A binder to this site on the regulator of ribonuclease activity B domain-containing protein from Gammaproteobacteria had to satisfy a chemically mixed surface. Acidic side chains, which are costly to pull out of water, lay beside aromatic rings and exposed backbone on a set of strands flanked by helical and loop segments.

The target sequence was: MNRDLALFPQDNVGDALWQMMIDGDDLNQAREIEFSVIFPNEEAALKFGQLLLENNQKLSFCPYEGNDDFPWEITAYPFVGASYENISSYQNLLISSAEPLGGQYDGFYCAAV

The starting binder was a 120-residue nanobody: QWQLVESGGGLVQAGGSLRLSCTASGFKRRFRGMAWYRQTAGNEREWVAFIRHDGITEYAKSVKGRFTISRDNAKNTVYLQMNSLKPEDTAVYYCATSESLMQPGSMDHWGQGTPVTVSS

Predicted complex (target, then binder):
């Protein structure tokens, strides 16, 4: 099977999705995808969480022990298909929304369906 | 300076078992996930198994049901129990990890590898 670089660009997102596809995942099927954003203080995380709630986005908020400089985590759980465009555009939206609050995008996880 | 050190590789007959270990040291952050990959000469690295910090695991189809990934957080170590080994499992096995939330297939840090040979 040849990799279509238009659908699976050679970057972190494209590589992840390509691996899921060759393992037999139906990437068109919508599922909750985890997107993590970490913050240097609780107030910034809560402001970001409020923005997500205002847009009806399911989220979780918790302490994060993986990075002492960013001890607060908001995880967003959009319910979408696992396409390159969906993941990369949501990633970019989170980056642009978090940066004014001092937040840092910290990756995504997409469970196989 | 951080290190990822694999161990437990060796020579085993088909149908046998091996247990690989990967120990992380010198990292400032705790990892969100750790994975095993393998590579044969002239080929790209192939993902084998993945474990998240919260215990979620995933396996490549070629090893599912035969291999088990696990972790010991107290020892900062991840294991790959390889059962029912086949000659096609012969490869250099690498552990890999990421500081950010990541999928299998996209890792930031790599060990140097431990060779496994499965003879027929």
């Amino acid at each position: 099977m040849n990799r279509d670089l238009a659908l699976f660009p050679q970057d972190n997102v494209g590589d992840a999705l390509w691996q899921m596809m060759i393992d037999g995942d139906d990437l068109n099927q919508a599922r909750e995808i985890e997107f993590s954003v970490i913050f240097p203080n609780e107030e910034a995380a809560l402001k970001f969480g409020q923005l997500l709630l205002e847009n009806n986005q399911k989220l979780s908020f918790c302490p994060y022990e993986g990075n002492d400089d960013f001890p607060w985590e908001i995880t967003a759980y959009p319910f979408v298909g696992a396409s390159y465009e969906n993941i990369s555009s949501y990633q970019n939206l989170l980056i642009s929304s978090a940066e004014p609050l001092g937040g840092q995008y910290d990756g995504f996880y997409c469970a196989a369906v | 300076q951080w290190q990822l050190v694999e161990s437990g590789g060796g020579l085993v007959q088909a149908g046998g078992s091996l247990r690989l270990s990967c120990t992380a040291s010198g990292f400032k952050r705790r990892f969100r996930g750790m994975a095993w990959y393998r590579q044969t000469a002239g080929n790209e690295r192939e993902w084998v198994a993945f474990i998240r910090h919260d215990g979620i695991t995933e396996y490549a189809k070629s090893v599912k049901g035969r291999f088990t990934i696990s972790r010991d957080n107290a020892k900062n170590t991840v294991y790959l129990q390889m059962n029912s080994l086949k000659p096609e499992d012969t490869a250099v096995y690498y552990c890999a990890t990421s500081e950010s939330l990541m999928q299998p297939g996209s890792m930031d840090h790599w060990g140097q590898g431990t060779p496994v040979t499965v003879s027929s």

Structures were computed rather than measured, as was the verdict on whether each mutation strengthened, weakened or preserved binding. Numbering was sequential along each chain, not by an antibody scheme.

In the starting model, the binder's first hypervariable loop, CDR1, met the target's Tyr64 loop and nearby strands, while CDR2 gathered around target Tyr109. CDR3 followed the target from Asp106 to Cys110 and reached helical Asn12 and Ala16. Each variant was built on, and compared with, the best design so far.

## Variant 1: R32T

Swapping in R32T gave a far weaker predicted binder. In CDR1, Arg32 had formed salt bridges with target Glu73 and Asp106, hydrogen-bonded to Ser36 and Tyr64, and lain against Tyr64. With threonine, probably too short to reach these partners and lacking the charge, the binder could not be placed reliably. The starting design was kept.

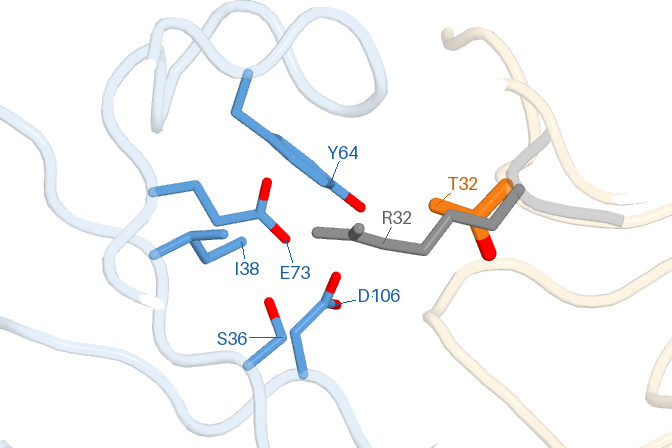
R32T beside target Ser36, Tyr64, Glu73 and Asp106, with the old side chain gray, the new one orange and target residues blue. Each close-up shows one of several predicted models, with close polar atoms joined by dashes; a bond that most other predictions lack is treated as absent in the text.

## Variant 2: Q103N

The effect of Q103N on predicted binding was positive. Like the glutamine before it, Asn103 in CDR3 hydrogen-bonded to the backbone of target Cys110 and touched Ala16, Tyr109 and Cys110, though it no longer reached Phe108. The shorter amide may have made the same bond at a smaller cost in flexibility. This became the best design so far.

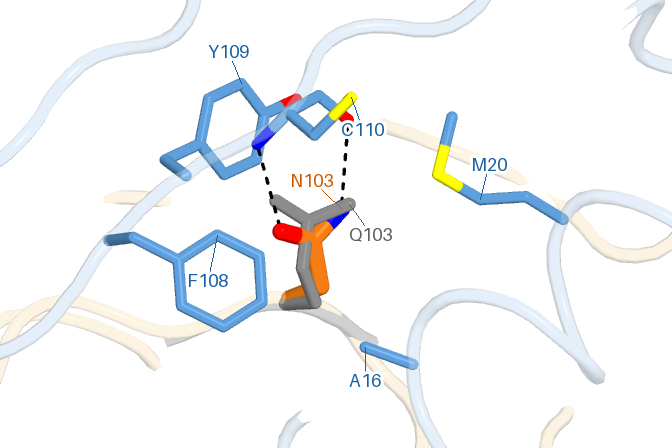
Q103N among target Ala16, Phe108, Tyr109 and Cys110.

## Variant 3: L101I/S106K

Following L101I/S106K, the nanobody was predicted to bind much more weakly. In CDR3, Leu101 had paired its backbone with target Asp106 and Phe108 and nestled against Glu34, Ser36, Gly107, Phe108 and Tyr109; isoleucine only grazed Asp106 and Phe108. Binder Lys106 still touched target Asn12 but lacked serine's hydrogen bond, and binder Phe50 lost contact with target Tyr109. Isoleucine's branching near the backbone may have disturbed the pairing, but neither mutation was isolated. Both were dropped.

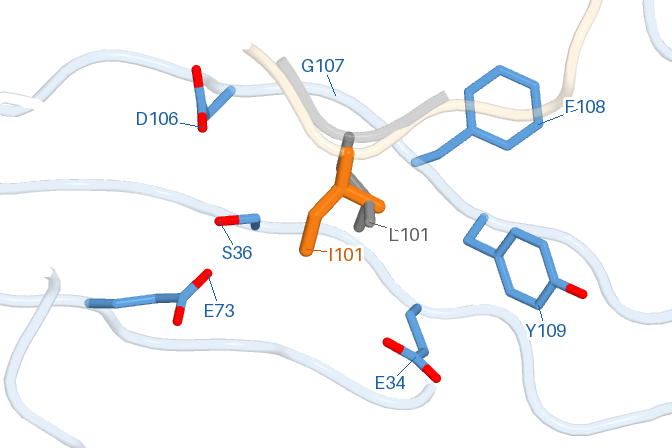
L101I with target Glu34, Ser36 and Asp106 through Tyr109.

## Variant 4: N103I

Were the binder to take on N103I, the expected result would be a large loss of binding. Isoleucine kept asparagine's packing partners and added target Phe108, but its hydrocarbon side chain could not hydrogen-bond to the Cys110 backbone. Binder Leu101 also lost its backbone bond to target Phe108, although binder Arg32 gained packing against target Asp106. Extra packing apparently could not replace these bonds, and Asn103 stayed.

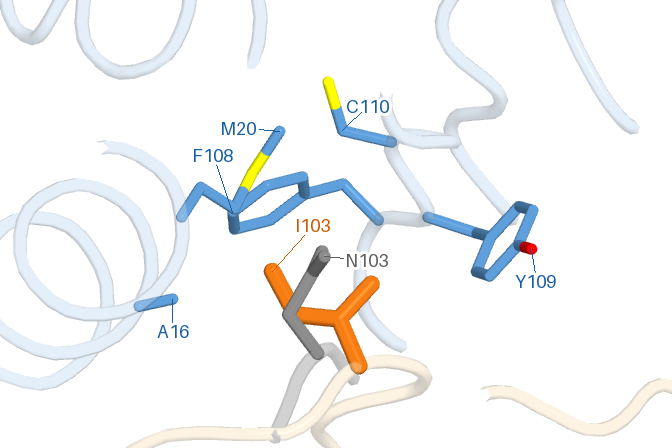
N103I among target Ala16, Phe108, Tyr109 and Cys110.

## Variant 5: R32M

R32M appeared to leave predicted affinity far lower. No dependable arrangement of the complex emerged. Methionine offered much of arginine's length but no charged, hydrogen-bonding tip, suggesting that reach alone was insufficient beside target Glu73 and Asp106. The binder kept Arg32.

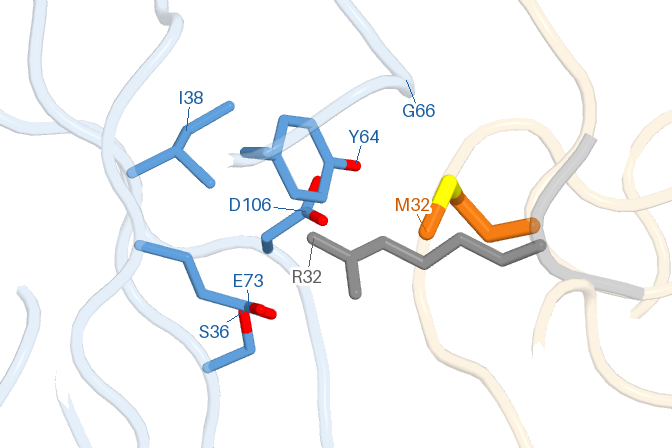
R32M beside target Ser36, Tyr64, Glu73 and Asp106.

## Variant 6: R52Y/L101D

With R52Y/L101D swapped in, the nanobody ended up a much weaker predicted binder, and its position on the target was uncertain. In CDR2, Arg52 had formed a salt bridge with target Glu34 and rested against Tyr109. The pair removed that positive charge and put a carboxylate where binder Leu101 had sat near target Glu34 and Asp106. Either change could plausibly have done the damage, and neither was kept.

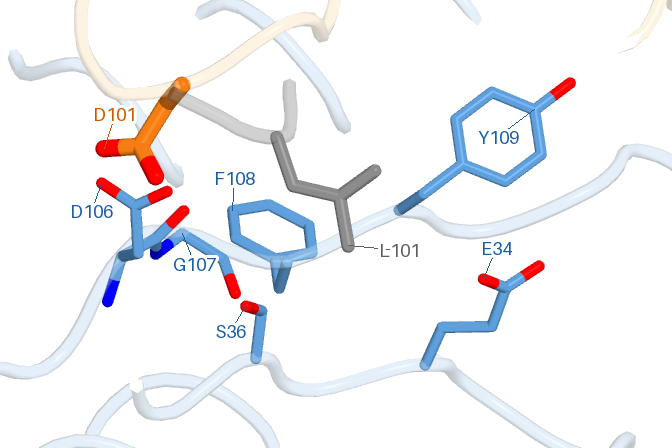
L101D, with the variant laid onto the earlier design's pose, near target Glu34, Asp106 and Tyr109.

## Variant 7: S106T

The computed effect of S106T on binding was negative. Binder Ser106 had both touched and hydrogen-bonded to target Asn12. Threonine kept the contact but lost the bond despite having a hydroxyl, perhaps because its added methyl group turned that hydroxyl away. Serine was retained.

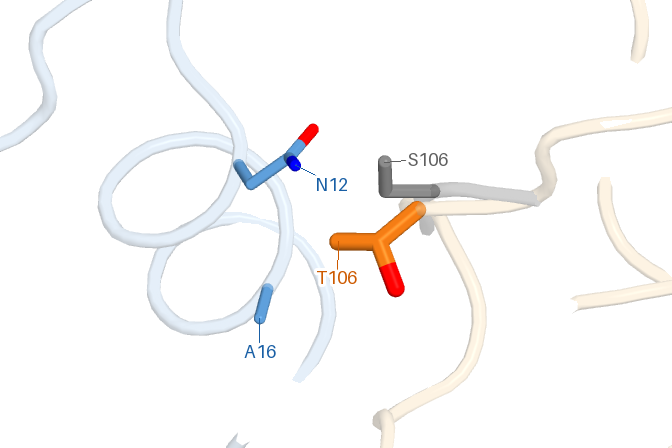
S106T next to target Asn12 and Ala16.

## Variant 8: R32Q

Following R32Q, modelled binding was far weaker. Glutamine still lay against target Tyr64, but the hydrogen bonds to Ser36 and Tyr64 and the salt bridges to Glu73 and Asp106 were gone. As with threonine and methionine, this pointed to a need for arginine's charged guanidinium group, which was kept.

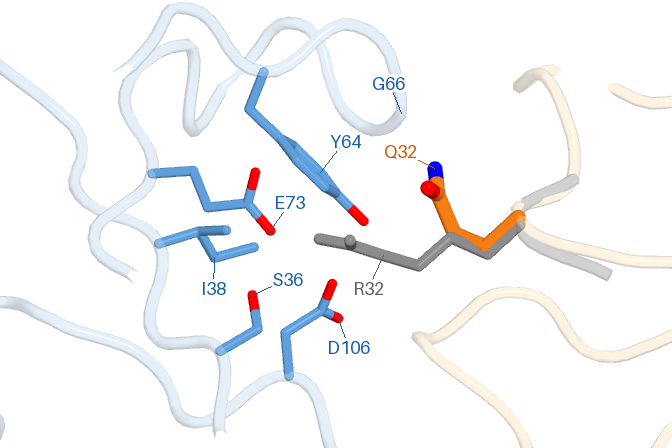
R32Q beside target Ser36, Tyr64, Glu73 and Asp106.

## Variant 9: S106V

Were the binder to adopt S106V, the predicted result would be little change in binding. Valine gave up the hydrogen bond to target Asn12 but packed against Asp15 and Ala16 as well as Asn12. This broader contact with the helix, which threonine had not achieved, may have offset the loss. The best design so far kept Ser106.

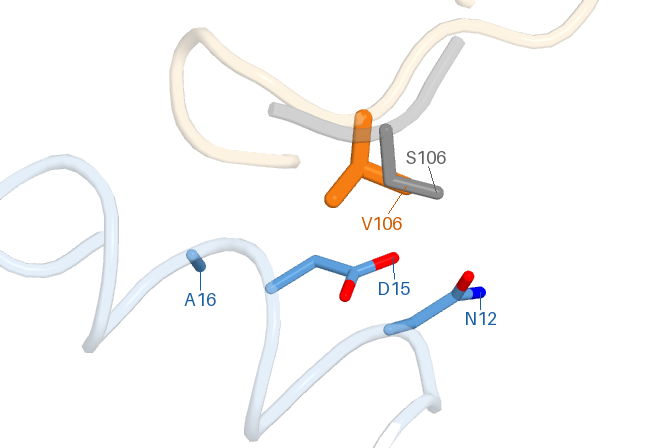
S106V next to target Asn12, Asp15 and Ala16.

## Variant 10: R52G/E58V

R52G/E58V seemed to leave computed affinity much lower, and the model settled on no trustworthy binding mode. Glycine removed the side chain that had engaged target Glu34 and Tyr109, while valine could not reproduce the hydrogen bond between binder Glu58 and target Tyr109. These CDR2 polar contacts probably mattered, although their shares could not be separated. The pair was discarded.

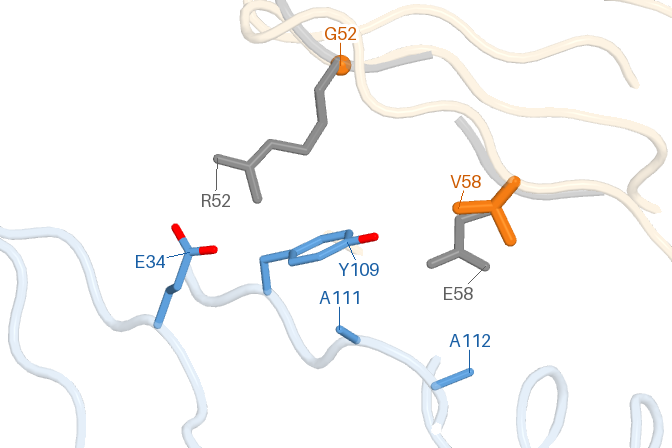
R52G/E58V, with the variant laid onto the earlier design's pose, near target Glu34 and Tyr109.

## Variant 11: M102I

Swapping in M102I left predicted binding about level with the best design so far. There, Met102 of CDR3 made a backbone-to-backbone hydrogen bond with target Phe108, and isoleucine preserved it. A contact made through the main chain would plausibly tolerate this exchange of hydrophobic side chains. The mutation was not carried forward.

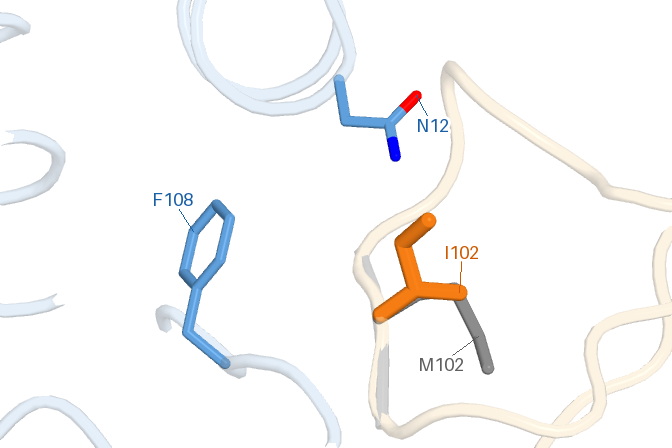
M102I with target Asn12 and Phe108.

## Variant 12: S100Y/N103H

The effect of S100Y/N103H on modelled binding was negative. In CDR3, Tyr100 touched target Asp106 as serine had. Binder His103 contacted target Met20 in place of Ala16, Tyr109 and Cys110, and lost the bond to the Cys110 backbone. Binder Arg29, Trp47 and Ser106 also stopped packing against target Asn67, Gln19 and Asn12, respectively. One or both bulky rings may have shifted the binder, and neither was kept.

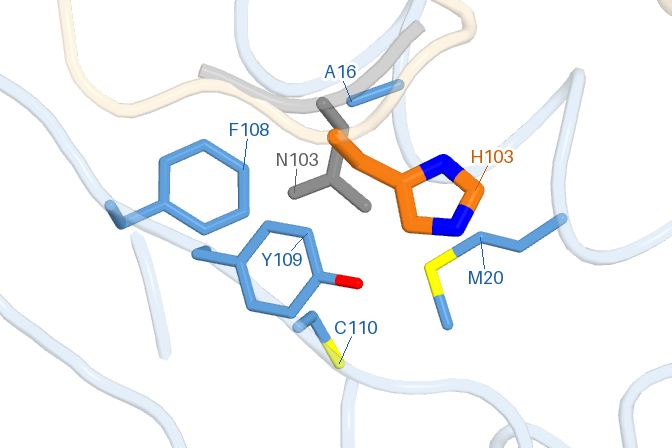
N103H among target Ala16, Met20, Tyr109 and Cys110.

## Variant 13: M102R

Following M102R, the nanobody was predicted to bind more strongly. Binder Arg102 packed against target Asn12, while methionine's backbone bond to Phe108 was no longer seen. A long polar side chain may have suited Asn12, and its charge the generally acidic target, but no salt bridge appeared and the contacts explained the gain only partly. M102R joined Q103N in the best design so far.

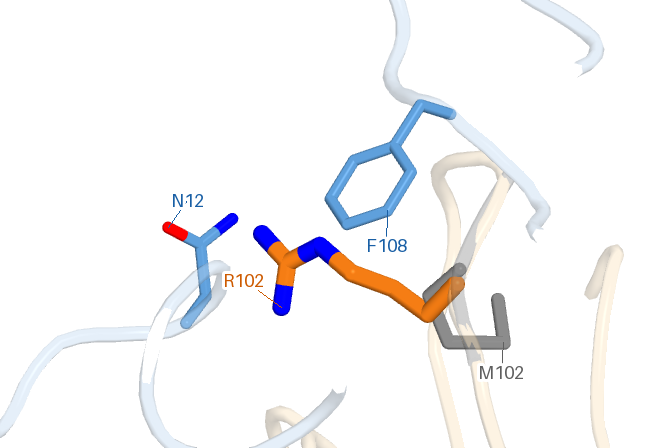
M102R with target Asn12 and Phe108.

## Variant 14: S106L

Were the binder to take on S106L, a loss of binding would be expected. Binder Ser106 now hydrogen-bonded to the backbone of target Asn12 and packed against that residue. Leucine touched only target Asp15, and binder Arg102 lost its Asn12 contact too. Unlike valine, leucine may have been too large to fit beside Asn12. Serine remained.

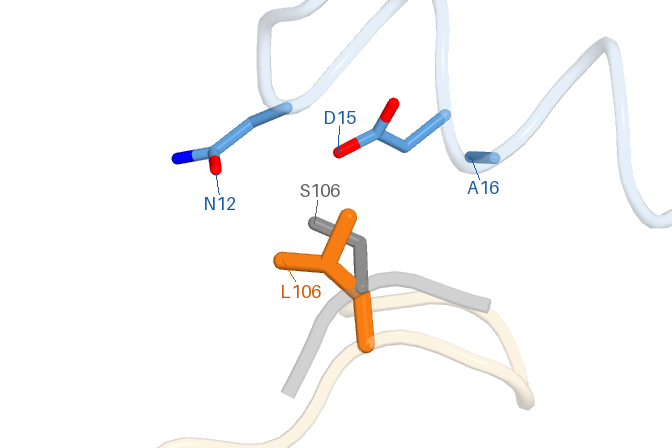
S106L next to target Asn12, Asp15 and Ala16.

## Variant 15: E58M

E58M appeared to lower predicted affinity. Methionine lay against target Tyr109 where glutamate had hydrogen-bonded to it. Although binder Arg102 gained a backbone bond to target Phe108, the net loss suggested that the tyrosine was better served by a polar partner at this CDR2 position. The binder kept Glu58.

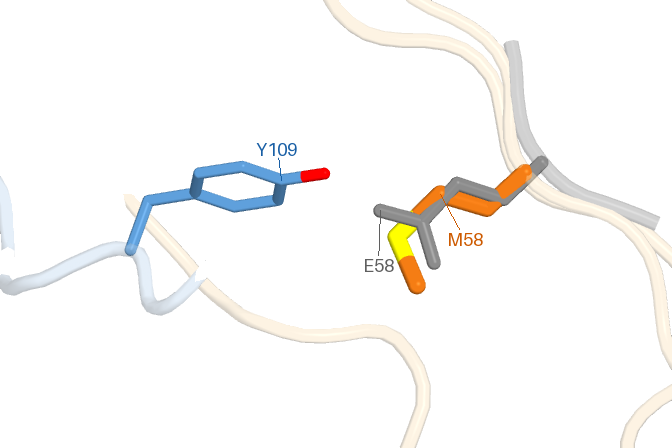
E58M beside target Tyr109.

## Variant 16: F50P

Swapping in F50P produced a weaker predicted binder. Phe50 in CDR2 had rested against target Tyr109, whereas proline made no lasting contact with the target. Losing the aromatic packing was a likely cause, and proline may also have strained the binder's backbone. The mutation was dropped.

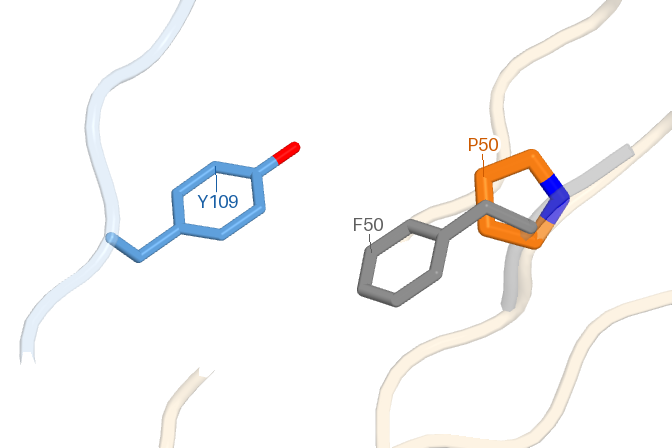
F50P beside target Tyr109.

## Variant 17: R32N/N103E

The predicted effect of R32N/N103E on binding was strongly negative, and the complex could not be modelled with confidence. The variant removed the arginine that had paired with target Glu73 and Asp106, and replaced the neutral amide beside target Cys110 with an acid. Earlier variants suggested that losing binder Arg32 would have sufficed, leaving the glutamate's contribution unknown. Both were discarded.

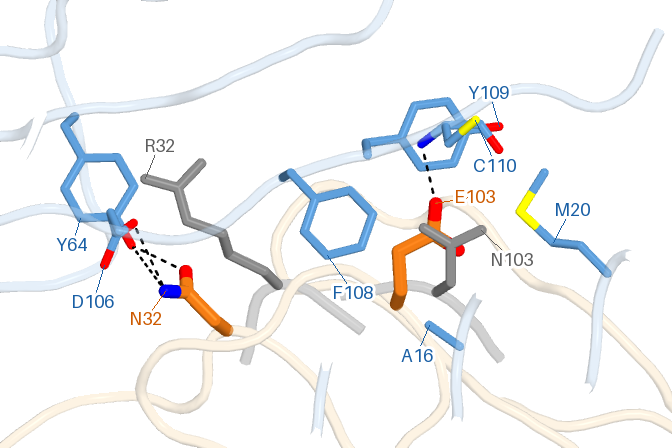
R32N/N103E with target Ala16, Tyr64, Asp106, Tyr109 and Cys110.

## Variant 18: L101W

Following L101W, computed binding was much weaker. Tryptophan preserved the backbone bonds to target Asp106 and Phe108 and the packing against Gly107, Phe108 and Tyr109, losing only the Glu34 contact. That small difference did not explain so large a drop, although the indole may have crowded a space suited to leucine. Binder Leu101 stayed.

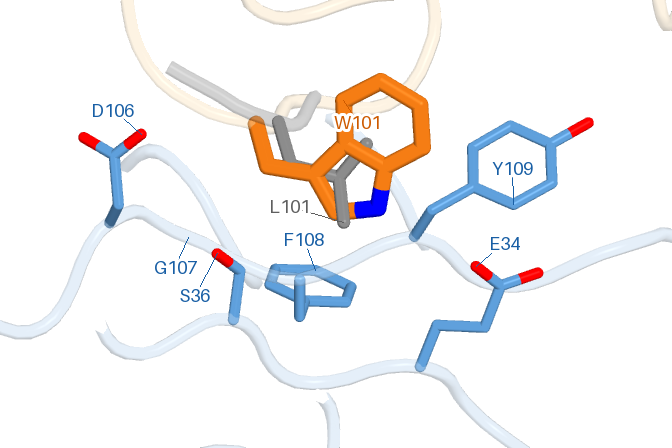
L101W with target Glu34, Ser36 and Asp106 through Tyr109.

## Variant 19: R29N/S100K

Were the binder to adopt R29N/S100K, the predicted result would be an improvement in binding. In CDR1, Asn29 kept the contact with target Asn67 but gave up arginine's hydrogen bond to Tyr64 and salt bridge with Asp106. Binder Lys100 packed against target Asp106 as serine had, and binder Lys28 gained a salt bridge with target Asp69. This new pairing, with Lys100 restoring positive charge near Asp106, may have outweighed the losses, but neither mutation was tested alone. Both were carried forward.

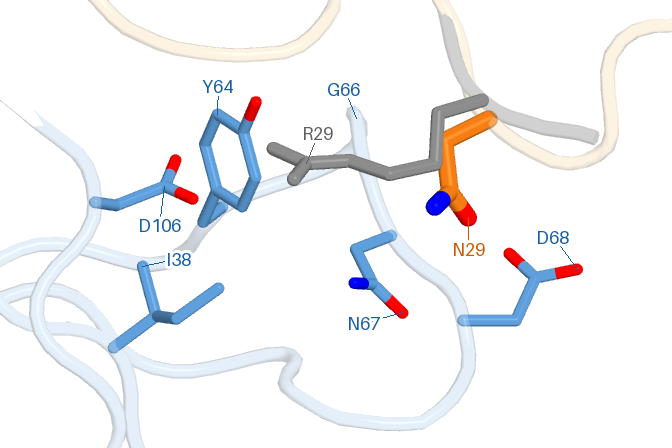
R29N near target Tyr64, Gly66, Asn67 and Asp106.

## The final design and the target's preferences

The best design overall was variant 19, carrying R29N/S100K/M102R/Q103N. It was predicted to bind far better than the starting nanobody, and its interface was modelled with confidence.

Its sequence was: QWQLVESGGGLVQAGGSLRLSCTASGFKNRFRGMAWYRQTAGNEREWVAFIRHDGITEYAKSVKGRFTISRDNAKNTVYLQMNSLKPEDTAVYYCATSEKLRNPGSMDHWGQGTPVTVSS

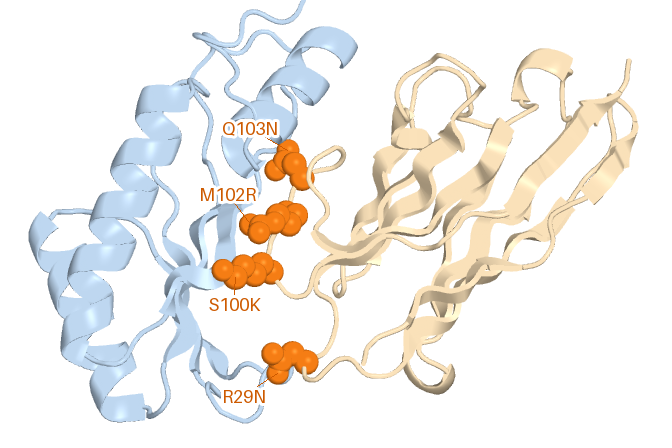
The whole final complex, with the target pale blue, the binder pale orange and side chains that differ from the start as orange spheres.

The predictions favored a binder anchored by Arg32, facing target Glu73 and Asp106, and by Leu101, whose backbone paired with the target strand at Asp106 and Phe108. Around target Tyr109 they favored the binder's aromatic Phe50 and hydrogen-bonding Glu58, and probably Arg52 opposite target Glu34, although that arginine was never changed alone. Binder position 103 did best with a short amide reaching the target's Cys110 backbone, 102 with arginine, and 106 with serine or valine. Binder Asn29 and Lys100 were favored as a pair.

The changes to avoid in the binder, on these predictions, were neutral replacements at 32, a bulky ring at 101, proline at 50, threonine or leucine at 106, and hydrophobic side chains that traded a hydrogen bond for packing at 58 or 103.